Researcher: How does a binder grip a mostly helical surface where exposed leucines and tyrosines lie among charges of both signs? It has to cover the greasy side chains without leaving buried charges unpaired. The target is a DUF2750 domain-containing protein from Tolumonas, and the changes are all in a 91-residue minibinder.

Target: MSYELTELERNAALRLNADYRYDHFISKVARSGELWALKDENGLLFLKSDNDETCLPVWPHAEYAQLWAVGDQAHYQPQSITLKIWLERWTDGLTQDGIAVTVFPIQGEENLVEEPSELAESLNKKLEQYAQEA

Starting binder: MSLEEAFIKIIKEELEIENIEFDENLEDGVFMSIEGVEAYLAKDSNGEEGVVVMVRDYKTGEIYSFEGKVKNEKELRRVVREAVKFYKKLL

Here is the predicted structure of the unmutated complex.
Amino acid sequence: MSYELTELERNAALRLNADYRYDHFISKVARSGELWALKDENGLLFLKSDNDETCLPVWPHAEYAQLWAVGDQAHYQPQSITLKIWLERWTDGLTQDGIAVTVFPIQGEENLVEEPSELAESLNKKLEQYAQEA
Amino acid sequence: MSLEEAFIKIIKEELEIENIEFDENLEDGVFMSIEGVEAYLAKDSNGEEGVVVMVRDYKTGEIYSFEGKVKNEKELRRVVREAVKFYKKLL
């Protein structure tokens, strides 16, 4: 279930640097159980990193994904992915296809890129933390 | 005083740090960031002033948000004080 995102929180999160956006993503996704990509009629949006790596962009909330989708990409729509399916299937699938992940990217900013297995490790560690706090 | 001036004063007072740099040249408000705390006073799309303070727990990576609409110094201090008390518990 997506979390409630206020305008104040959204605007503040957009000012976070890439490391803080990563931590924000991990916390929100581990708590909500879902993450978001962008999709059109032909499939998912993929980006190229500065090193020419193919990357799947992901966000903790549909509104952030929608803010990315501007200009020639404005026709893309947010697509939710449950955290369970992400960890069970997408991590391995992206790895097999040689696709990296860019977490919570913002237009015009420096953005993190990492391997799907590293993201899965961070998410699983956060889930374990929350299970201990419950 | 203005809410912007009050924000700067309250942040410094509650954090007990005098040498905080604020970005006051933003069209939408005033922003500051130090290690572990980010705070932002701004107007929403209806023109109402609000504040959000984000506190990062470096031990876990968790980010906690404290926010509210504010019309005066008292309401602004309430939000900031709550966030800073939480931040100090993490240290």

Modeller: Every structure and outcome here is a computed prediction, plausible but untested by measurement.

Researcher: Does changing Leu26 to Ala, Ser33 to Gln, Tyr58 to Lys and Thr60 to Tyr strengthen binding?

Modeller: Yes, predicted binding strengthens, and this becomes the working design. In the loops, Ala26 loosens its contact with target Arg15, Lys58 loses a hydrogen bond to target Tyr20, and Tyr60 keeps threonine's contacts. Gln33 grazes target Arg15, while binder Gly61 gains a backbone hydrogen bond to target Ser27. These contacts don't clearly explain the gain.

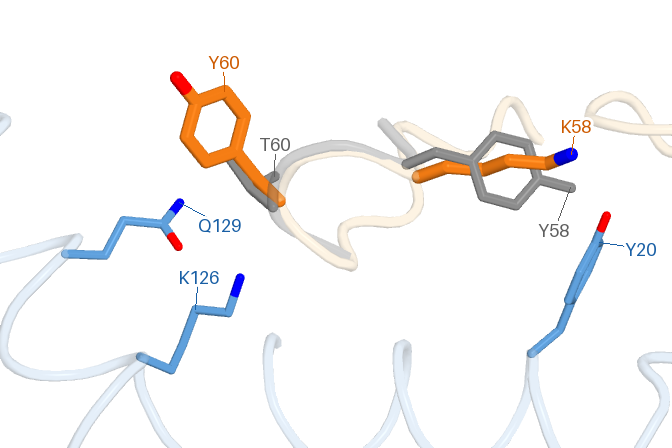
Thr60 to Tyr and Tyr58 to Lys, with old side chains gray, new ones orange, and target Tyr20, Lys126 and Gln129 blue. In every panel, a dashed line is a polar contact in that particular model; the text follows the consensus of the predictions, so the two can differ.

Researcher: Would you keep a variant with Phe31 to Gln, Gly36 to Trp, Ser65 to Asn and Glu67 to Asn?

Modeller: Drop it; predicted binding suffers, and no reliable pose emerges. Phe31 had rested against target Arg15, and the loop backbone at Gly36 had bonded to target Tyr20. Losing the ring or crowding that loop could be responsible.

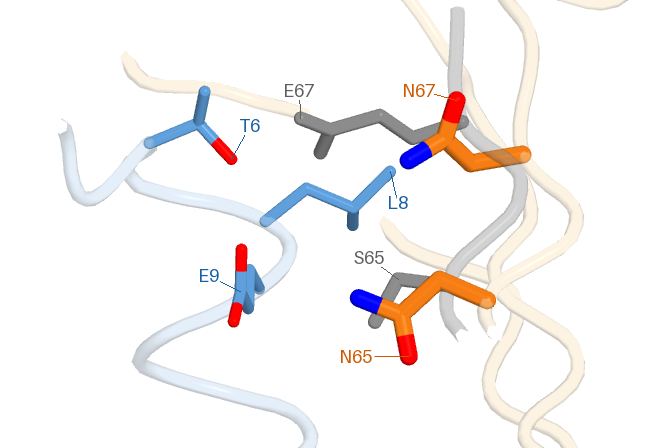
Glu67 to Asn and Ser65 to Asn, with target Thr6, Leu8 and Glu9.

Researcher: How would Glu27 to Gln, Glu62 to Trp and Glu67 to Leu change engagement?

Modeller: They greatly weaken modelled engagement, leaving the pose uncertain. Glu62, on the fifth strand, had made salt bridges to target Arg31 and Lys126 and hydrogen bonds to target Ser27 and Tyr130. Tryptophan has no charge to offer, which probably matters.

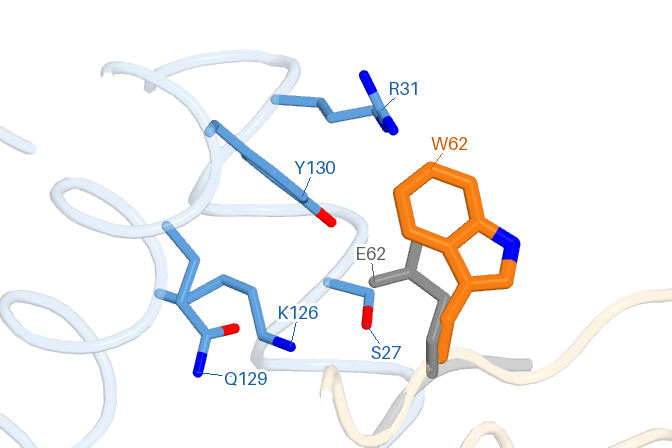
Glu62 to Trp, with target Arg31, Lys126 and Tyr130.

Researcher: Do Val52 to Tyr and Gly61 to Lys improve complementarity?

Modeller: No, predicted binding worsens sharply, with no dependable placement. Val52, on the fourth strand, had touched target Leu8, and Gly61's backbone had reached target Ser27. Either spot may lack room for a large side chain.

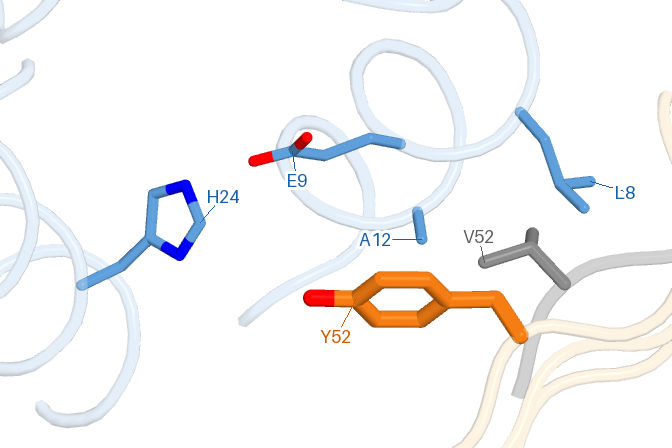
Val52 to Tyr, with target Leu8, Glu9 and Ala12.

Researcher: Do Glu62 to Leu, Ile63 to Ala and Ser65 to Asn give better affinity than the working design has?

Modeller: No, expected affinity is far poorer, and the pose is unresolved. Leucine cannot form Glu62's salt bridges, and alanine removes much of the surface that Ile63 laid against target Leu16, Tyr20 and His24. Both losses may contribute.

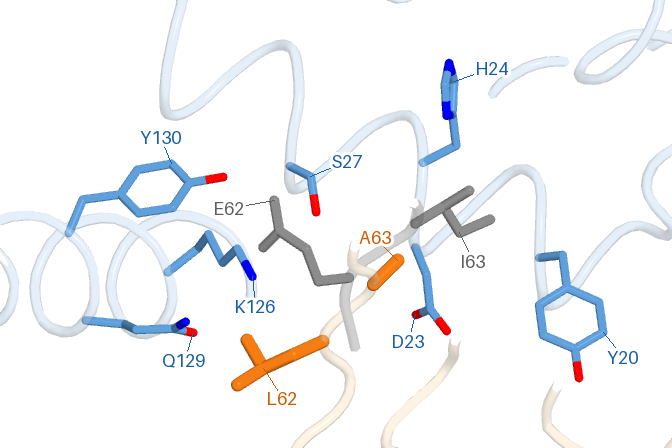
Glu62 to Leu and Ile63 to Ala, with target Tyr20, His24 and Lys126.

Researcher: How do Glu38 to Gln, Glu62 to Leu and Ser65 to Tyr look for binding?

Modeller: Poor; computed binding deteriorates badly, without a trustworthy pose. Glu38 had lain against target Ala12 and Leu16, while Ser65 hardly reached target Glu9. Binder Ile63 is intact this time, which adds to the suspicion that Glu62's charge matters.

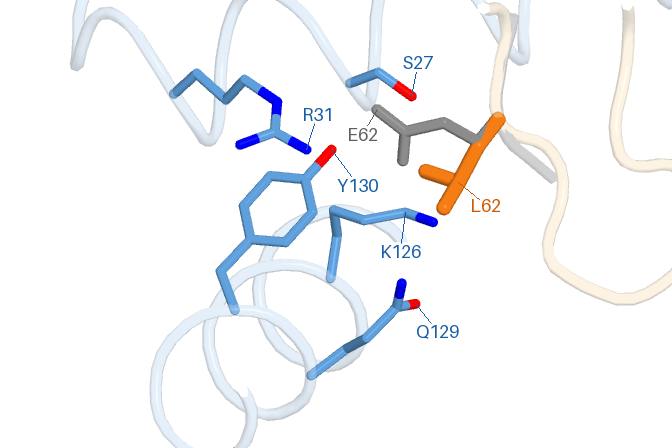
Glu62 to Leu, laid onto the earlier design's pose, with target Arg31 and Lys126.

Researcher: Do Phe31 to Tyr, Tyr60 to Phe and Glu62 to Tyr strengthen binding?

Modeller: No, predicted binding gets much weaker, and the binder finds no clear position. The first two changes only add or remove a hydroxyl. The third takes away the acid between target Arg31 and Lys126, making it the likelier cause.

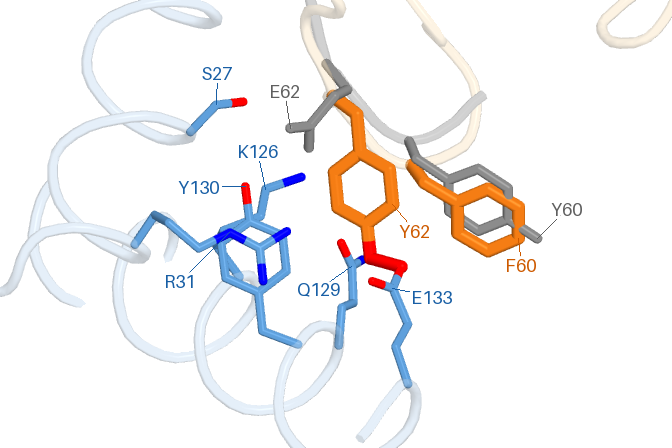
Glu62 to Tyr and Tyr60 to Phe, with target Arg31, Lys126 and Gln129.

Researcher: Would you keep or drop Glu38 to Ala, Gly50 to Leu and Glu67 to Pro?

Modeller: Keep them as the working design; predicted binding improves greatly. On the third strand, Ala38 trades contact with target Ala12 and Leu16 for packing and a backbone hydrogen bond with target Tyr20. Binder Phe31 and Gln33 now cover that leucine, so a small residue may let the sheet settle closer. Leu50 meets target Leu8. Pro67 gives up a hydrogen bond to target Thr6 but removes an acid near target Glu9. Any of the three could contribute.

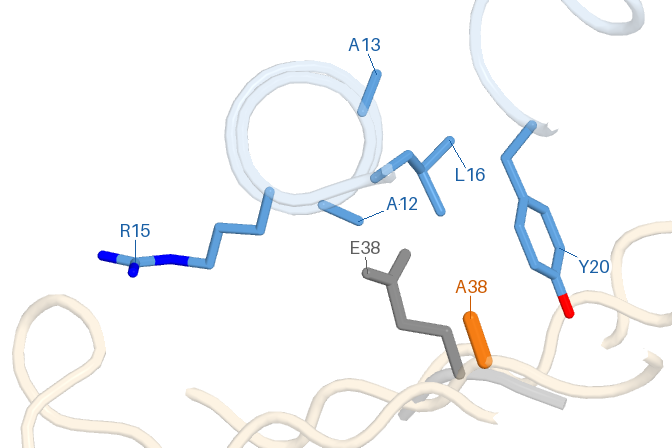
Glu38 to Ala, with target Ala12, Leu16 and Tyr20.

Researcher: What would Ala26 to Thr, Phe31 to Tyr and Ile63 to Lys do to engagement?

Modeller: Modelled engagement weakens severely, and no convincing pose remains. Ile63 had fitted against target Tyr20, Asp23 and His24, where lysine may be costly to bury. The other changes could disturb packing around target Arg15.

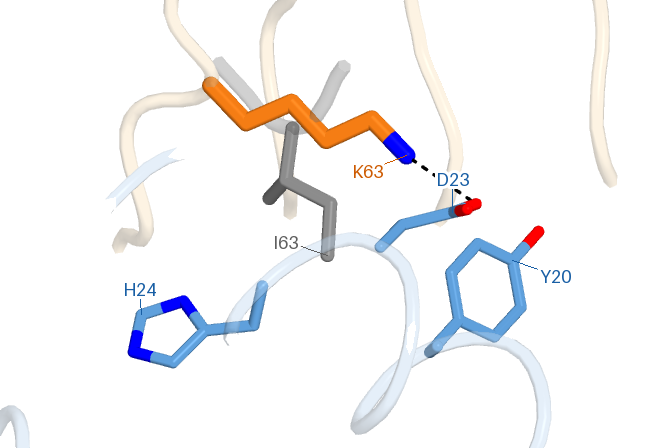
Ile63 to Lys, with target Tyr20, Asp23 and His24.

Researcher: Do Ala38 to Gln and Arg56 to Met make the surfaces more complementary?

Modeller: No, predicted binding is far worse, with the placement in doubt. Arg56, on the fourth strand, had lain along target Asp19 and Tyr20 and paired with target Asp23. Methionine cannot keep that salt bridge, and glutamine may crowd the tyrosine.

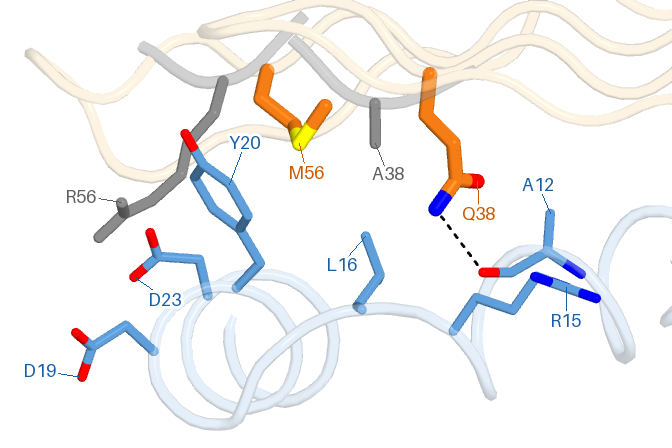
Arg56 to Met and Ala38 to Gln, with target Asp19, Tyr20 and Asp23.

Researcher: Do Glu27 to Asp and Ala38 to Val raise affinity above the working design's?

Modeller: No, expected affinity is much poorer, even though Asp27 gains a salt bridge to target Arg15. Val38 touches target Leu16 and Tyr20 but loses alanine's backbone hydrogen bond, and binder Phe31 comes off that leucine. Even valine may be too bulky here.

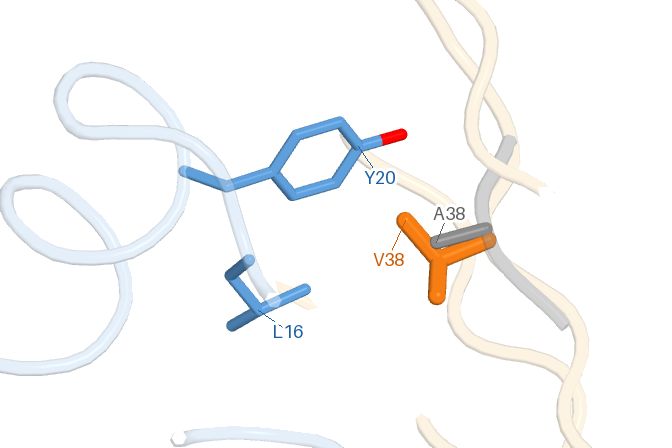
Ala38 to Val, with target Leu16 and Tyr20.

Researcher: How do Leu50 to Gly and Tyr60 to Thr look?

Modeller: Promising: computed binding improves, so both starting residues return to the working design. Gly50 only brushes target Leu8, and Thr60 keeps the backbone bond to target Lys126. Target Tyr20 loses backbone partners at binder Ile34, Glu35 and Val37 but gains binder Met54, while binder Arg56 packs against target Asp23. The larger side chains seem dispensable, though the reason for the gain is unclear.

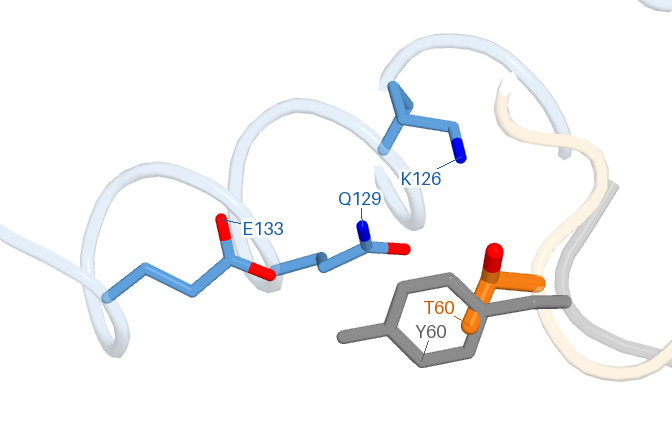
Tyr60 to Thr, with target Lys126, Gln129 and Glu133.

Researcher: Do Asp28 to Asn and Ser65 to Glu tighten binding?

Modeller: No, predicted binding stays about the same, and the working design stands. Asn28 loses a salt bridge to target Arg15. Glu65 gains one to target Lys28 but sits near the like charge of target Glu9, so the effects may cancel.

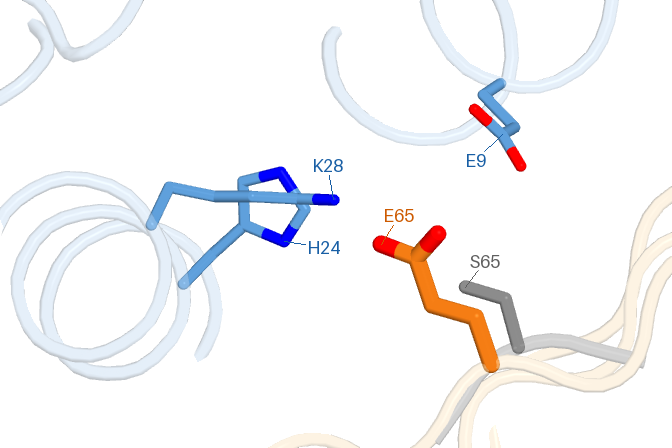
Ser65 to Glu, with target Glu9, His24 and Lys28.

Researcher: Is a variant with Phe31 to Val and Ala38 to Leu worth keeping?

Modeller: Drop it; modelled binding suffers heavily. Val31 gives up most of the ring's contact with target Arg15 and Leu16. Leu38 reaches those residues but leaves target Tyr20, and binder Gln33 loses target Leu16 and Asn17. Moving bulk between strands apparently spoils the fit.

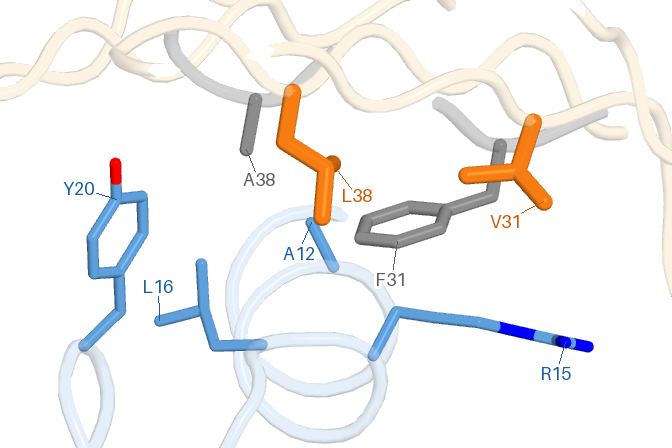
Ala38 to Leu and Phe31 to Val, with target Arg15, Leu16 and Tyr20.

Researcher: How would Glu27 to Arg, Phe31 to Asp and Glu62 to Arg affect engagement?

Modeller: Predicted engagement falls steeply, with no credible pose. Arg62 would face the positive charges of target Arg31 and Lys126, and Asp31 puts a charge where a ring covered target Leu16. Repulsion and lost packing are both plausible causes.

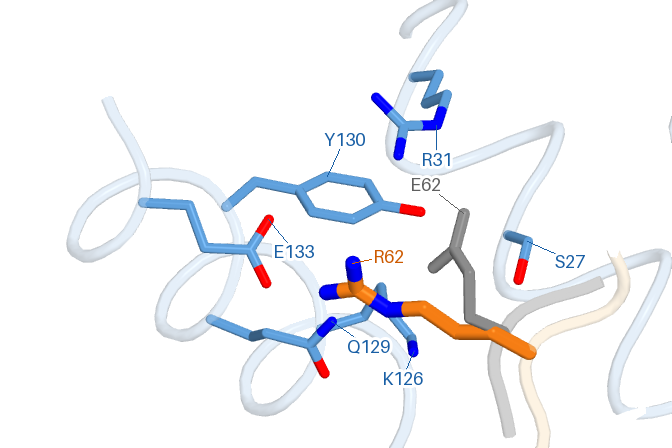
Glu62 to Arg, laid onto the earlier design's pose, with target Arg31 and Lys126.

Researcher: Do Gln33 to Ala and Glu62 to Asp improve the fit?

Modeller: No, computed binding worsens greatly. Ala33 loses glutamine's packing against target Leu16, Asn17 and Tyr20, and its hydrogen bond to that asparagine's backbone. The shorter Asp62 still pairs with target Lys126, but misses target Arg31 and lies near target Glu133. Reach may matter as well as charge, though the two changes can't be separated.

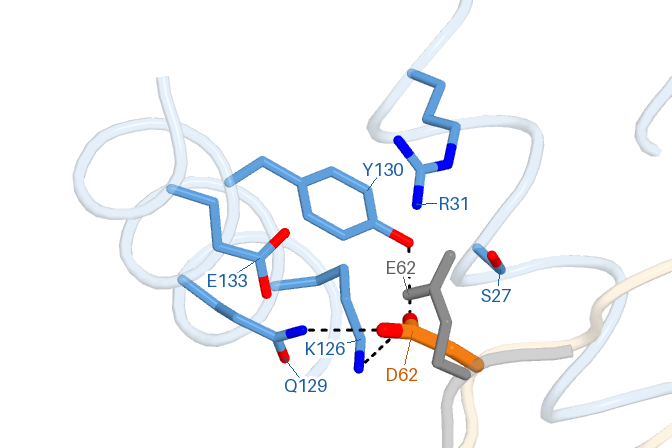
Glu62 to Asp, with target Arg31, Lys126 and Glu133.

Researcher: Do Ala38 to Met and Val51 to Tyr beat the working design on affinity?

Modeller: No, expected affinity is far lower. Tyr51, like valine, only skims target Leu8. Met38 contacts target Ala12 and Leu16 instead of Tyr20, while binder Met54 leaves that alanine and binder Phe31 leaves that leucine. This again suggests crowding at position 38.

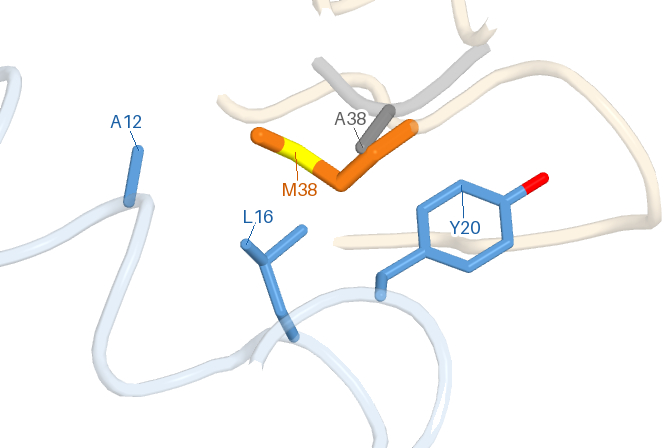
Ala38 to Met, with target Ala12, Leu16 and Tyr20.

Researcher: How do Ala26 to Pro and Asp44 to Thr look for binding?

Modeller: Promising: predicted binding improves, and both join the working design. Thr44 packs against target Glu7, which aspartate scarcely reached; a neutral residue probably suits that acidic neighbour. Pro26, in a loop, lets go of target Arg15, but binder Asp28 gains a backbone bond to it. Target Tyr20 regains the backbones of binder Ile34 and Glu35 and loses that of Met54.

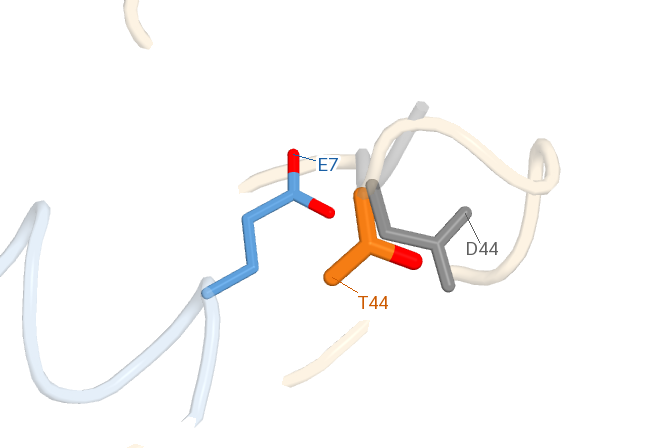
Asp44 to Thr, with target Glu7.

Researcher: Which design is best overall?

Modeller: That one, with a confidently modelled interface and far better predicted binding than the start. It carries Leu26 to Pro, Ser33 to Gln, Glu38 to Ala, Asp44 to Thr, Tyr58 to Lys and Glu67 to Pro.

Final binder: MSLEEAFIKIIKEELEIENIEFDENPEDGVFMQIEGVAAYLAKTSNGEEGVVVMVRDKKTGEIYSFPGKVKNEKELRRVVREAVKFYKKLL

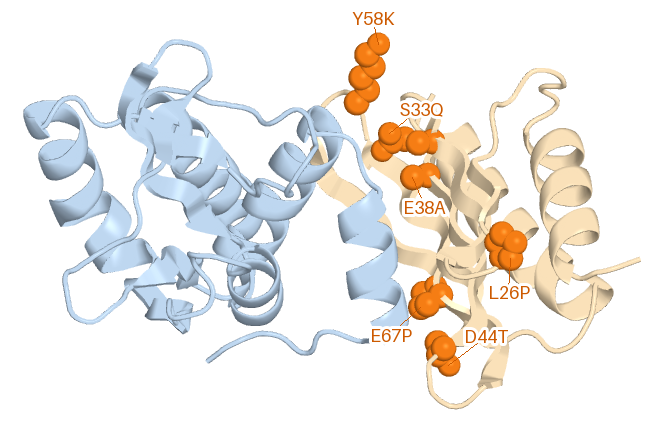
The final complex, with the target pale blue, the binder pale orange and side chains that differ from the start as orange spheres.

Researcher: What does this target want from a binder?

Modeller: The predictions favor a sheet fitted closely around target Leu16 and Tyr20. On the binder, that means a small Ala38, an aromatic Phe31, a Gln33 that both packs and hydrogen-bonds, and a hydrophobic Ile63, with nearby backbone free to meet the tyrosine. Binder Tyr40, Val52 and Met54 extend the cover toward target Leu8 and Ala12.

Around that patch, they favor matched charges: binder Glu62 reaching target Arg31 and Lys126, binder Arg56 facing target Asp19 and Asp23, and the binder's own Asp23 and Asp28 beside target Arg15. Neutral, polar Thr44 and Ser45 on the binder meet target Glu7.

Because the changes came in groups, each residue's role is an inference. Still, the predictions argue against enlarging binder Ala38, replacing Phe31 or Ile63, and shortening, neutralizing or reversing the acid at Glu62.